# Side-chain swaps in an antibody Fv against threonine aldolase

The target is threonine aldolase from Hyphomicrobiales, possibly just one domain of it: MIFSSDNWSGAAQFDAYFAGDLWLNLARHANAMAAHLAEGITASKTSRLAWQADTNEVFAILKKDVAAKLRQRGAIFYDWPVPQDLDGSLAPDEGLHRLVTSFATRADDVDLFVSAC

The starting binder is an antibody Fv with heavy and light variable domains: VH: EVQLQQSGTVLARPGTSVKMSCKASGYTFTKYPMHWVKQRPGQGLEWIGSINPKNGKTNYKQKFKGKAKLTAVTSASTAYMEVNSLTNEDSAVYYCTRESPAGALDYWGQGTLVTVSA VL: DIQMTQTTSSLSASLGDRVTIGCRASQDIEEFVNWYQQKPDGAVRLLIYYASLRRSGVPSRFSGSGSGTHFSLTISNLEQEDIGTYFCHQSFGIPTTFGSGTKLEIK

Predicted complex (target, then binder):
């Protein structure tokens, strides 16, 4: 397995303002990994961001075959309903996805994800 | 475009106070802490403190407690720093800078030069 | 307080050179090191965050590495615009602190 996003859905629930100093650095790590993921997607040939990342969540527009390859390699991430203000901006072979980083996400995990993009 | 625009050069006498401003634009002011950094001529960068503009919570380097006062006016998207009891040691360029979600200082103001002379 | 040590205060190099600027933390700070460039006119910009992640818009000739207590910034293929002073910075603990800086000159 290249990496798993099972812990990714929980990172937003540990918002730094509730967790004090320990959780601040855990949140900063998750946010650094999300920034890294977002930069990699922006630089990719096939994928792009739906909007700017600002926490541990990244909303990516992926081609369906790219998303399928990533899931076959063990990535776990959510399909996201296309909001009205993006309606019509996706090609038929594209989908919107919510990617979540956590305190456990490693830079190597992000690099492997971006390599398939 | 994120910008931090700082107030202009100040010439001050010893024993007085100065209050400088840092106006933020291009982002939601209350989502990111604001930091202040001092640089004396020919010297490195020295952290003064930070403010969370959402709730007004501050942190200060110990030597600046009681010396510097950080405030923010959310309706104006502006952070302020007041430095009191000025001495020659307070002659410096003062920067405001924004904290990113990853904890780095990702945008910097142009600096405010304060010169204290008799 | 966490001390950040840059033992090289100034550095002179030629165009096209590869330079490495070191930074040491007084305690384990994981990857919470950031690197800034200050131009001669005083403008400061973030180059590298989280030890090795390059800020958007920063040329690929800038790279960072390290973890724990030892960190470095590498500038490959040095260009005239790279003149300035480079600071490391820890965001691990409060007070957040900077190294004393390394001034880079092109000969």
């Amino acid at each position: 397995m290249i990496f798993s996003s099972d812990n990714w859905s929980g990172a937003a629930q540990f918002d730094a303002y509730f967790a004090g100093d320990l959780w601040l650095n855990l949140a900063r790590h998750a946010n650094a990994m999300a920034a890294h993921l977002a930069e990699g997607i922006t630089a990719s040939k096939t994928s792009r961001l739906a909007w700017q990342a600002d926490t541990n969540e990244v909303f990516a527009i992926l081609k369906k075959d790219v998303a399928a390859k990533l899931r076959q390699r063990g990535a776990i991430f959510y399909d996201w309903p296309v909001p009205q203000d993006l309606d019509g901006s996706l090609a038929p072979d594209e989908g919107l996805h919510r990617l979540v980083t956590s305190f456990a996400t490693r830079a190597d995990d992000v690099d492997l994800f971006v390599s398939a993009c | 475009e994120v910008q931090l625009q700082q107030s202009g050069t100040v010439l001050a006498r010893p024993g007085t106070s100065v209050k400088m401003s840092c106006k933020a634009s291009g982002y939601t002011f209350t989502k990111y802490p604001m930091h202040w950094v001092k640089q004396r001529p020919g010297q490195g960068l020295e952290w003064i403190g930070s403010i969370n503009p959402k709730n007004g919570k501050t942190n200060y380097k110990q030597k600046f407690k009681g010396k510097a006062k950080l405030t923010a006016v959310t309706s104006a998207s502006t952070a302020y720093m007041e430095v009191n009891s000025l001495t020659n040691e307070d002659s410096a360029v003062y920067y405001c800078t924004r904290e990113s979600p990853a904890g780095a200082l990702d945008y910097w103001g142009q600096g405010t030069l304060v010169t204290v002379s008799a | 307080d966490i001390q950040m040590t840059q033992t090289t205060s100034s550095l002179s190099a030629s165009l096209g050179d590869r330079v490495t600027i070191g930074c040491r933390a007084s305690q384990d700070i994981e990857e919470f090191v950031n690197w800034y460039q200050q131009k001669p006119d005083g403008a400061v910009r973030l180059l590298i965050y989280y030890a090795s992640l390059r800020r958007s818009g920063v040329p690929s000739r800038f790279s960072g590495s390290g973890s724990g207590t030892h960190f470095s910034l590498t500038i490959s293929n040095l260009e005239q615009e790279d003149i300035g002073t480079y600071f490391c910075h820890q965001s691990f603990g409060i007070p957040t602190t900077f190294g004393s800086g390394t001034k880079l000159e092109i000969k």

The site is mainly a helical stretch of the target, from N25 to T42, along with A107 and the loop residues D54 and T55. At the start, heavy E99 and heavy K31 form salt bridges with target R28 and D54 respectively, while light-chain aromatics lie along the helix.

Numbering runs sequentially along each chain, and binder residues are marked heavy or light. Every structure and binding effect here is computed, and none is measured.

## Heavy P101S and light S91R

Heavy P101, in CDR-H3, rests against target N31 and D54 and hydrogen-bonds to N31 through its backbone. Light S91, in CDR-L3, makes a backbone hydrogen bond to target R28. The predicted verdict is neutral, so the starting design remains the current lead.

Both backbone bonds survive, which may explain the tolerance. The serine adds a bond to the target D54 backbone, while the arginine lies against R28 despite their like charges.

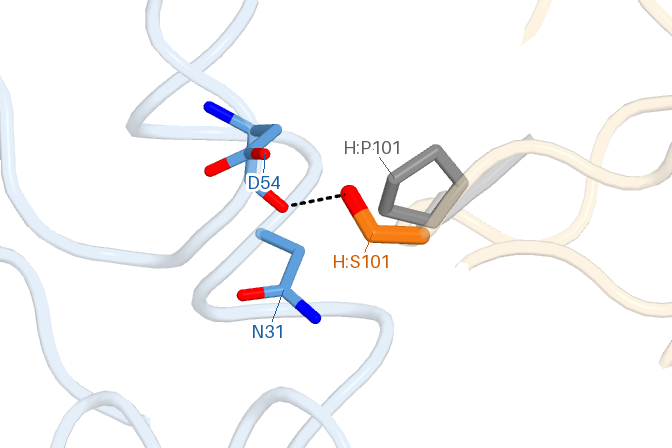
Heavy P101S beside target N31 and D54, with the old side chain gray, the new one orange and target residues blue. In every panel, a dashed line is a polar contact in that particular model; the description keeps to bonds found in a majority of the models.

## Heavy A102G and light F32L

Heavy A102 sits against target A32, and light F32, in CDR-L1, covers target N25 and R28. The modelled interface is far worse than the current lead's.

The mutant has no reliable placement on the target. Both swaps remove nonpolar surface and glycine may loosen the loop, but their effects can't be separated.

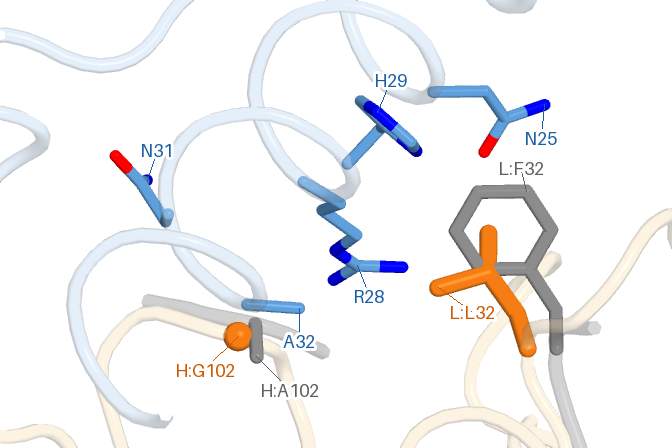
Heavy A102G and light F32L with target N25, R28 and A32.

## Light L53F and light S56Q

In CDR-L2, light L53 touches target A32 and H36, while light S56 only grazes target E39. Predicted binding increases, and this mutant becomes the current lead.

The phenylalanine keeps the leucine's contacts and extends to target M33 and A107, plausibly filling a nonpolar patch. The glutamine lies against target E39 with a backbone hydrogen bond, and light Y49 now touches and bonds to E39 too. Either swap could contribute.

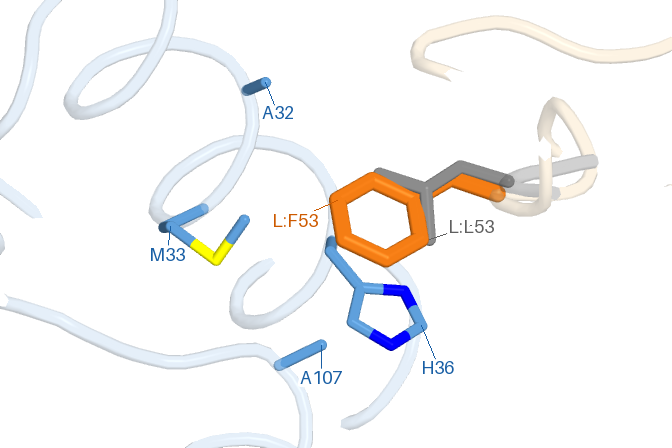
Light L53F among target A32, M33, H36 and A107.

## Heavy A102K and light Y50E

Heavy A102 contacts target A32. Light Y50, in CDR-L2, covers target H29, A32 and M33 and hydrogen-bonds to H29. With these swaps, modelled binding worsens sharply, so neither is kept.

No dependable pose emerges. Both swaps put charge beside target A32, and burying charges against a methyl group is probably costly.

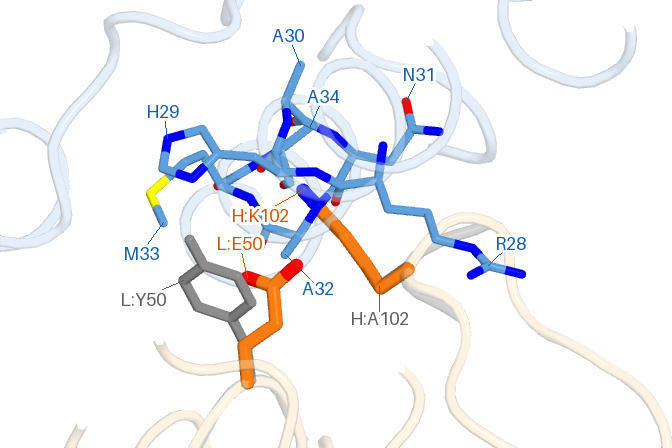
Light Y50E and heavy A102K, laid onto the earlier design's pose, near target H29, A32 and M33.

## Light F32Y and light Y49S

Light F32 lies over target N25 and R28. Light Y49, a framework residue, spans target A32, A35 and E39, hydrogen-bonding to E39 and the H36 backbone. Judged against the current lead, the pair gives greatly diminished predicted binding.

The mutant's position is too uncertain to read contacts from. Serine seems far too short to replace the tyrosine, though the added hydroxyl at light 32 may also matter.

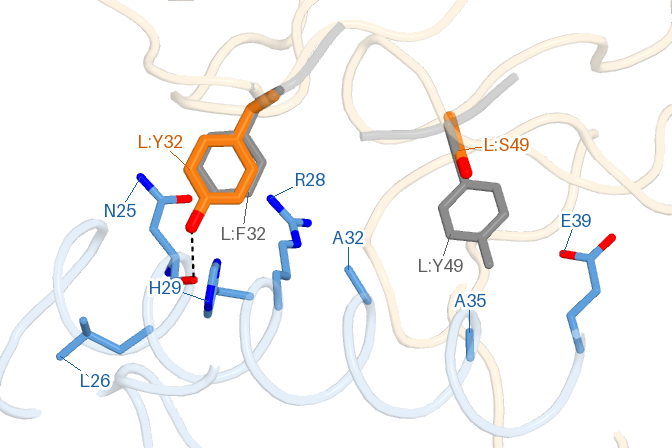
Light F32Y and light Y49S with target N25, R28, A32, A35 and E39.

## Light F32L and light F53L

Light F32 contacts target N25 and R28, and light F53 touches target A32, M33, H36 and A107. According to the prediction, this mutant is much worse at holding the target.

Light L32 keeps the same partners, and light F92 gains contact with target N25, but light L53 falls short of M33 and A107. Hydrophobicity alone apparently isn't enough, and a ring's breadth may matter at one or both positions.

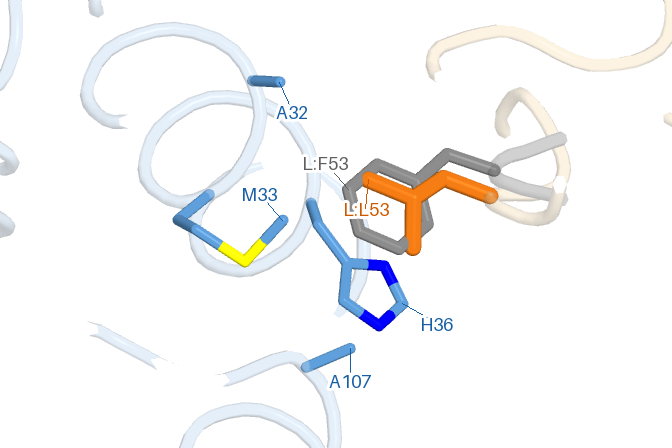
Light F53L among target A32, M33, H36 and A107.

## Light Y49R and light F92L

Light Y49 runs along the target helix from A32 to E39, and light F92, in CDR-L3, bonds to target N25 through its backbone. The computed verdict is strongly unfavorable.

Arginine could in principle pair with target E39, but the mutant finds no convincing pose. Losing either ring could be responsible.

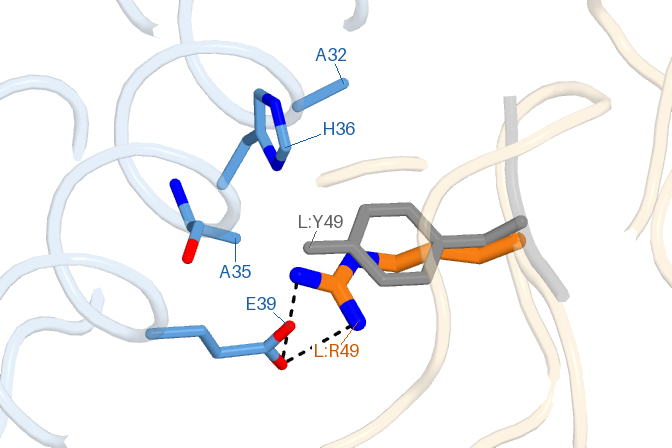
Light Y49R facing target A32, A35, H36 and E39.

## Light Y49L and light Q56N

Light Y49 and light Q56 both touch and hydrogen-bond to target E39, and the tyrosine also reaches A32, A35 and H36. The predicted interface is worse than the current lead's.

The leucine merely brushes target A35, while the asparagine touches E39 without the bond. The tyrosine's lost reach and hydroxyl look like the larger cost, although that swap isn't isolated.

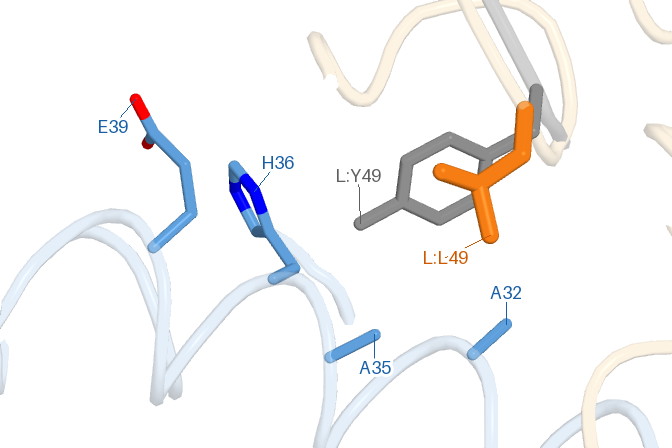
Light Y49L facing target A32, A35, H36 and E39.

## Heavy P101F and light F32A

In the current lead, heavy P101 touches and bonds to target N31, and light F32 covers target N25 and R28. Predicted binding decreases.

Heavy F101 keeps its bond and spreads onto target A35, A53, D54 and T55. However, light A32 makes no lasting contact, and light F92 loses its bond to target N25. Light Y49 also shifts, leaving target A32 and bonding to the A35 backbone. The added contact apparently can't offset these disruptions.

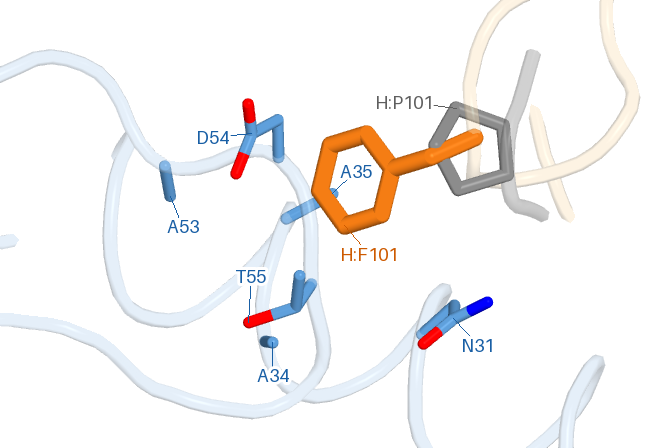
Heavy P101F near target N31, A35, A53, D54 and T55.

## Heavy K31E and light F53S

Heavy K31, in CDR-H1, forms a salt bridge with target D54, while light F53 covers the patch around target M33 and A107. Here, modelled binding worsens by a wide margin.

The glutamate makes no stable contact, as might be expected of an acid facing another acid. The serine hydrogen-bonds to target H36 but gives up the ring's packing. Both losses are plausible causes.

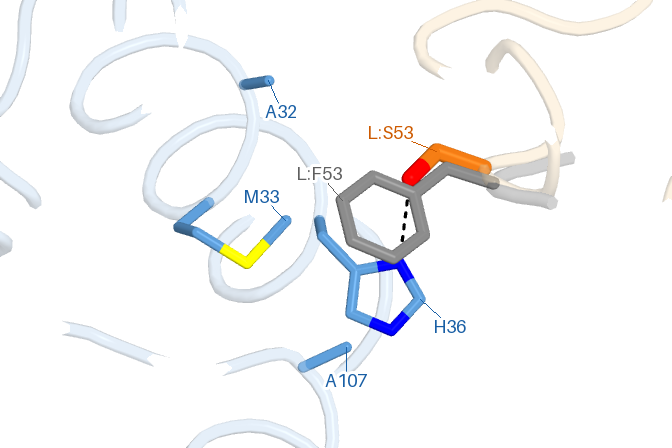
Light F53S among target A32, M33, H36 and A107.

## Light Y50I and light F92L

Light Y50 bonds to target H29 and lies over H29, A32 and M33, while the light F92 backbone bonds to target N25. Against the current lead, predicted binding is severely diminished.

No trustworthy pose is found. Isoleucine lacks tyrosine's flat face and hydroxyl, but light F92L also appeared in an earlier mutant without a clear pose, so it remains a suspect.

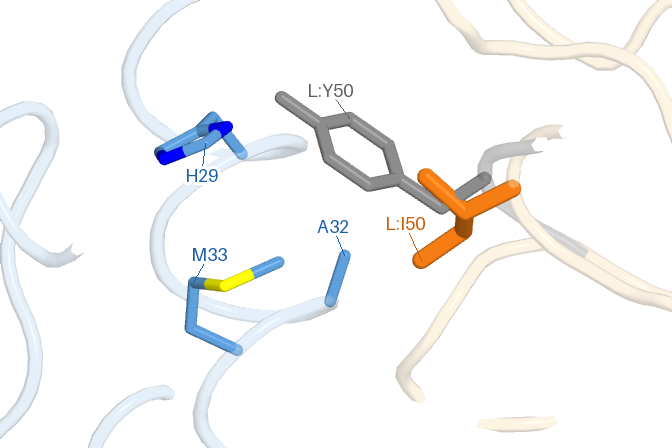
Light Y50I beside target H29, A32 and M33.

## Heavy P101D and light Q56H

Heavy P101 contacts target N31, and light Q56 contacts target E39, each with a backbone hydrogen bond. The prediction makes this mutant about as good at holding the target, so the current lead stays.

The aspartate keeps the N31 bond and adds one to the target T55 backbone, but sits near the like-charged D54. The histidine bonds to target E39 as light Y49 loses hold of it. Gains and losses may roughly cancel.

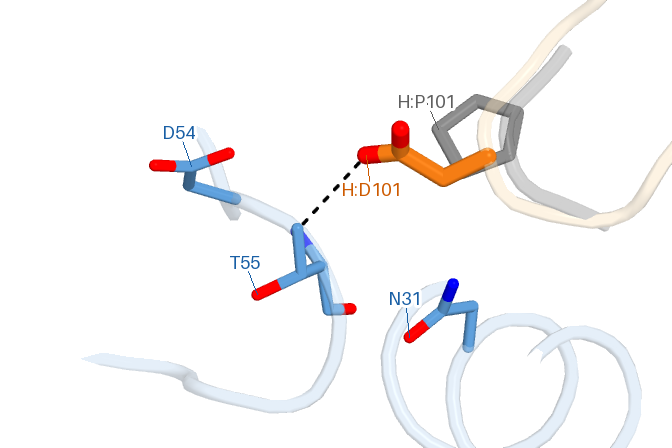
Heavy P101D near target N31, D54 and T55.

## Heavy P101K and light S91D

Heavy P101 and light S91 make backbone bonds to target N31 and R28 respectively. The predicted verdict is unfavorable.

Both bonds persist and the lysine touches target D54, yet neither new charge forms a salt bridge. Elsewhere, light Y49 loses its bond to the target H36 backbone, and light Q56 packs less against E39. The charges may pay for shedding water without gaining a proper partner.

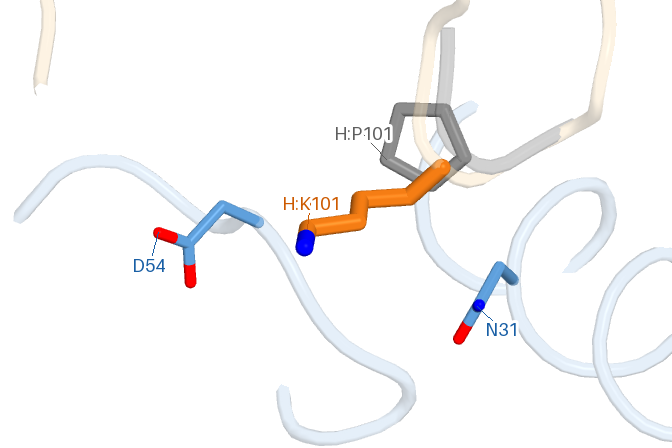
Heavy P101K near target N31 and D54.

## Light R54S and light R55F

Light R54 and light R55, in CDR-L2, only skim target E39. The modelled interface is about equal to the current lead's, and the swaps aren't carried forward.

The replacements stay just as peripheral. Light Q56 loses its contact and bond with target E39, and light Y49 packs less there, suggesting that this edge contributes modestly.

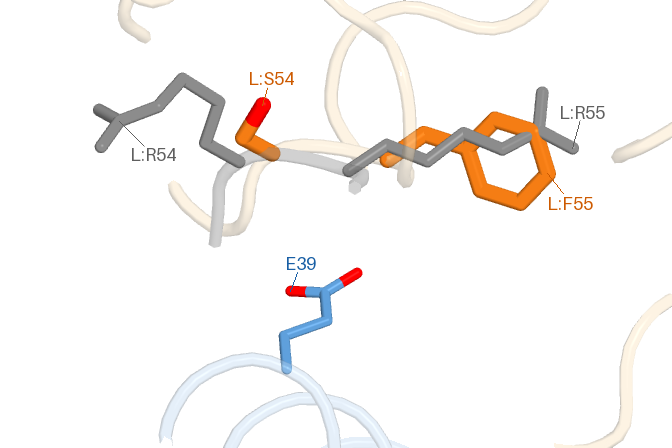
Light R54S and light R55F near target E39.

## Light R55P and light I94L

Light R55 sits at the fringe of target E39, and light I94, in CDR-L3, has no consistent target contact. Predicted binding increases, making this mutant the current lead.

The contacts don't explain the gain. Neither new residue engages the target further, and light Q56 actually lets go of E39. Proline might stiffen CDR-L2 helpfully, but that is a guess, and the leucine could equally contribute.

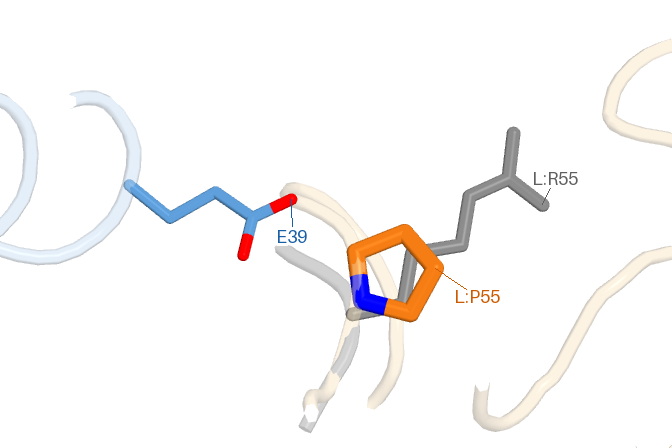
Light R55P near target E39.

## Heavy P101S and light S91R on the current lead

This pair returns on the updated background, where heavy P101 and light S91 still bond through their backbones to target N31 and R28. Modelled binding holds roughly steady, and the current lead is unchanged.

The serine again keeps the N31 bond and adds one to the target D54 backbone. The arginine lies against the like-charged R28, this time without the backbone bond, so the mutant may simply trade one interaction for another.

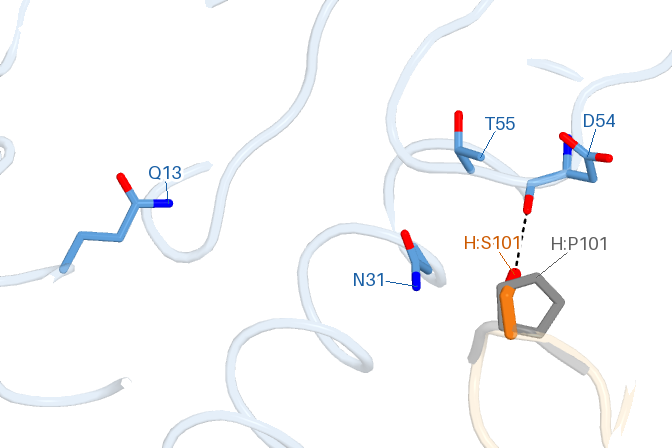
Heavy P101S with target N31, D54 and T55.

## Heavy S50F and light F53Q

Heavy S50, in CDR-H2, has no regular target contact, while light F53 covers target A32, M33, H36 and A107. Judged against the current lead, predicted binding is much diminished.

Heavy F50 reaches target Y17, and heavy Y32 and P101 pick up contacts with target D54. The glutamine touches and bonds to target H36 but leaves the nonpolar residues uncovered, and light Y49 loosens at H36 and E39. The lost ring is a likely cause, though the added bulk at heavy 50 may contribute.

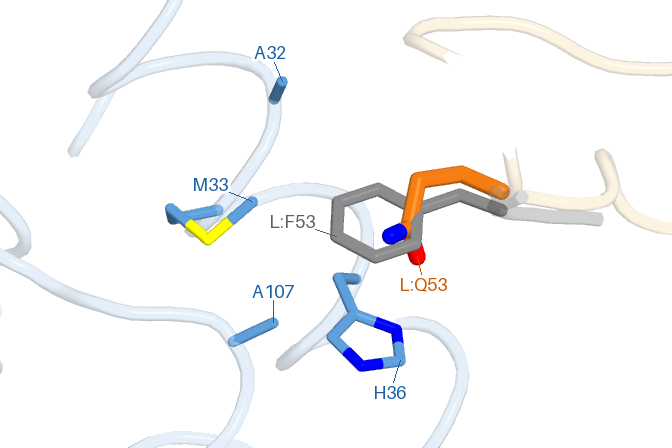
Light F53Q among target A32, M33, H36 and A107.

## What this target wants from a binder

The best design carries light L53F, R55P, S56Q and I94L. It is predicted to bind far better than the start, with moderate confidence in the modelled interface.

Its sequence is: VH: EVQLQQSGTVLARPGTSVKMSCKASGYTFTKYPMHWVKQRPGQGLEWIGSINPKNGKTNYKQKFKGKAKLTAVTSASTAYMEVNSLTNEDSAVYYCTRESPAGALDYWGQGTLVTVSA VL: DIQMTQTTSSLSASLGDRVTIGCRASQDIEEFVNWYQQKPDGAVRLLIYYASFRPQGVPSRFSGSGSGTHFSLTISNLEQEDIGTYFCHQSFGLPTTFGSGTKLEIK

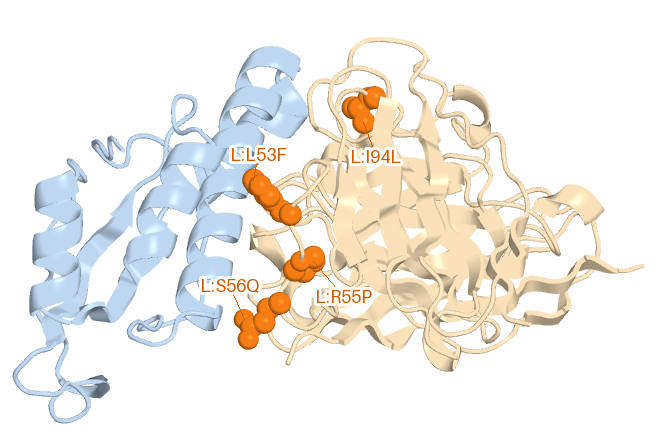
The whole final complex, with the target pale blue, the binder pale orange and side chains that differ from the start as orange spheres.

The predictions favor aromatic rings along the target helix: light F32 over N25 and R28, light Y50 at H29, light Y49 from A32 to E39, and light F53 reaching M33 and A107. Every mutant that replaces one of these fares worse, though each also carries a second swap.

Around the rings, the models favor small, nonpolar heavy A102 against target A32 and positive heavy K31 opposite target D54. Heavy E99, never swapped, pairs with target R28. Heavy 101 and light 91 and 92 bond through their backbones to target N31, R28 and N25 respectively. The first two accept some side-chain variation, while light F92 is safest retained. Light P55 and L94 are favored together, for unclear reasons.

The predictions argue against shrinking the rings, placing charge beside target A32, or trading broad nonpolar packing for a hydrogen bond to target H36.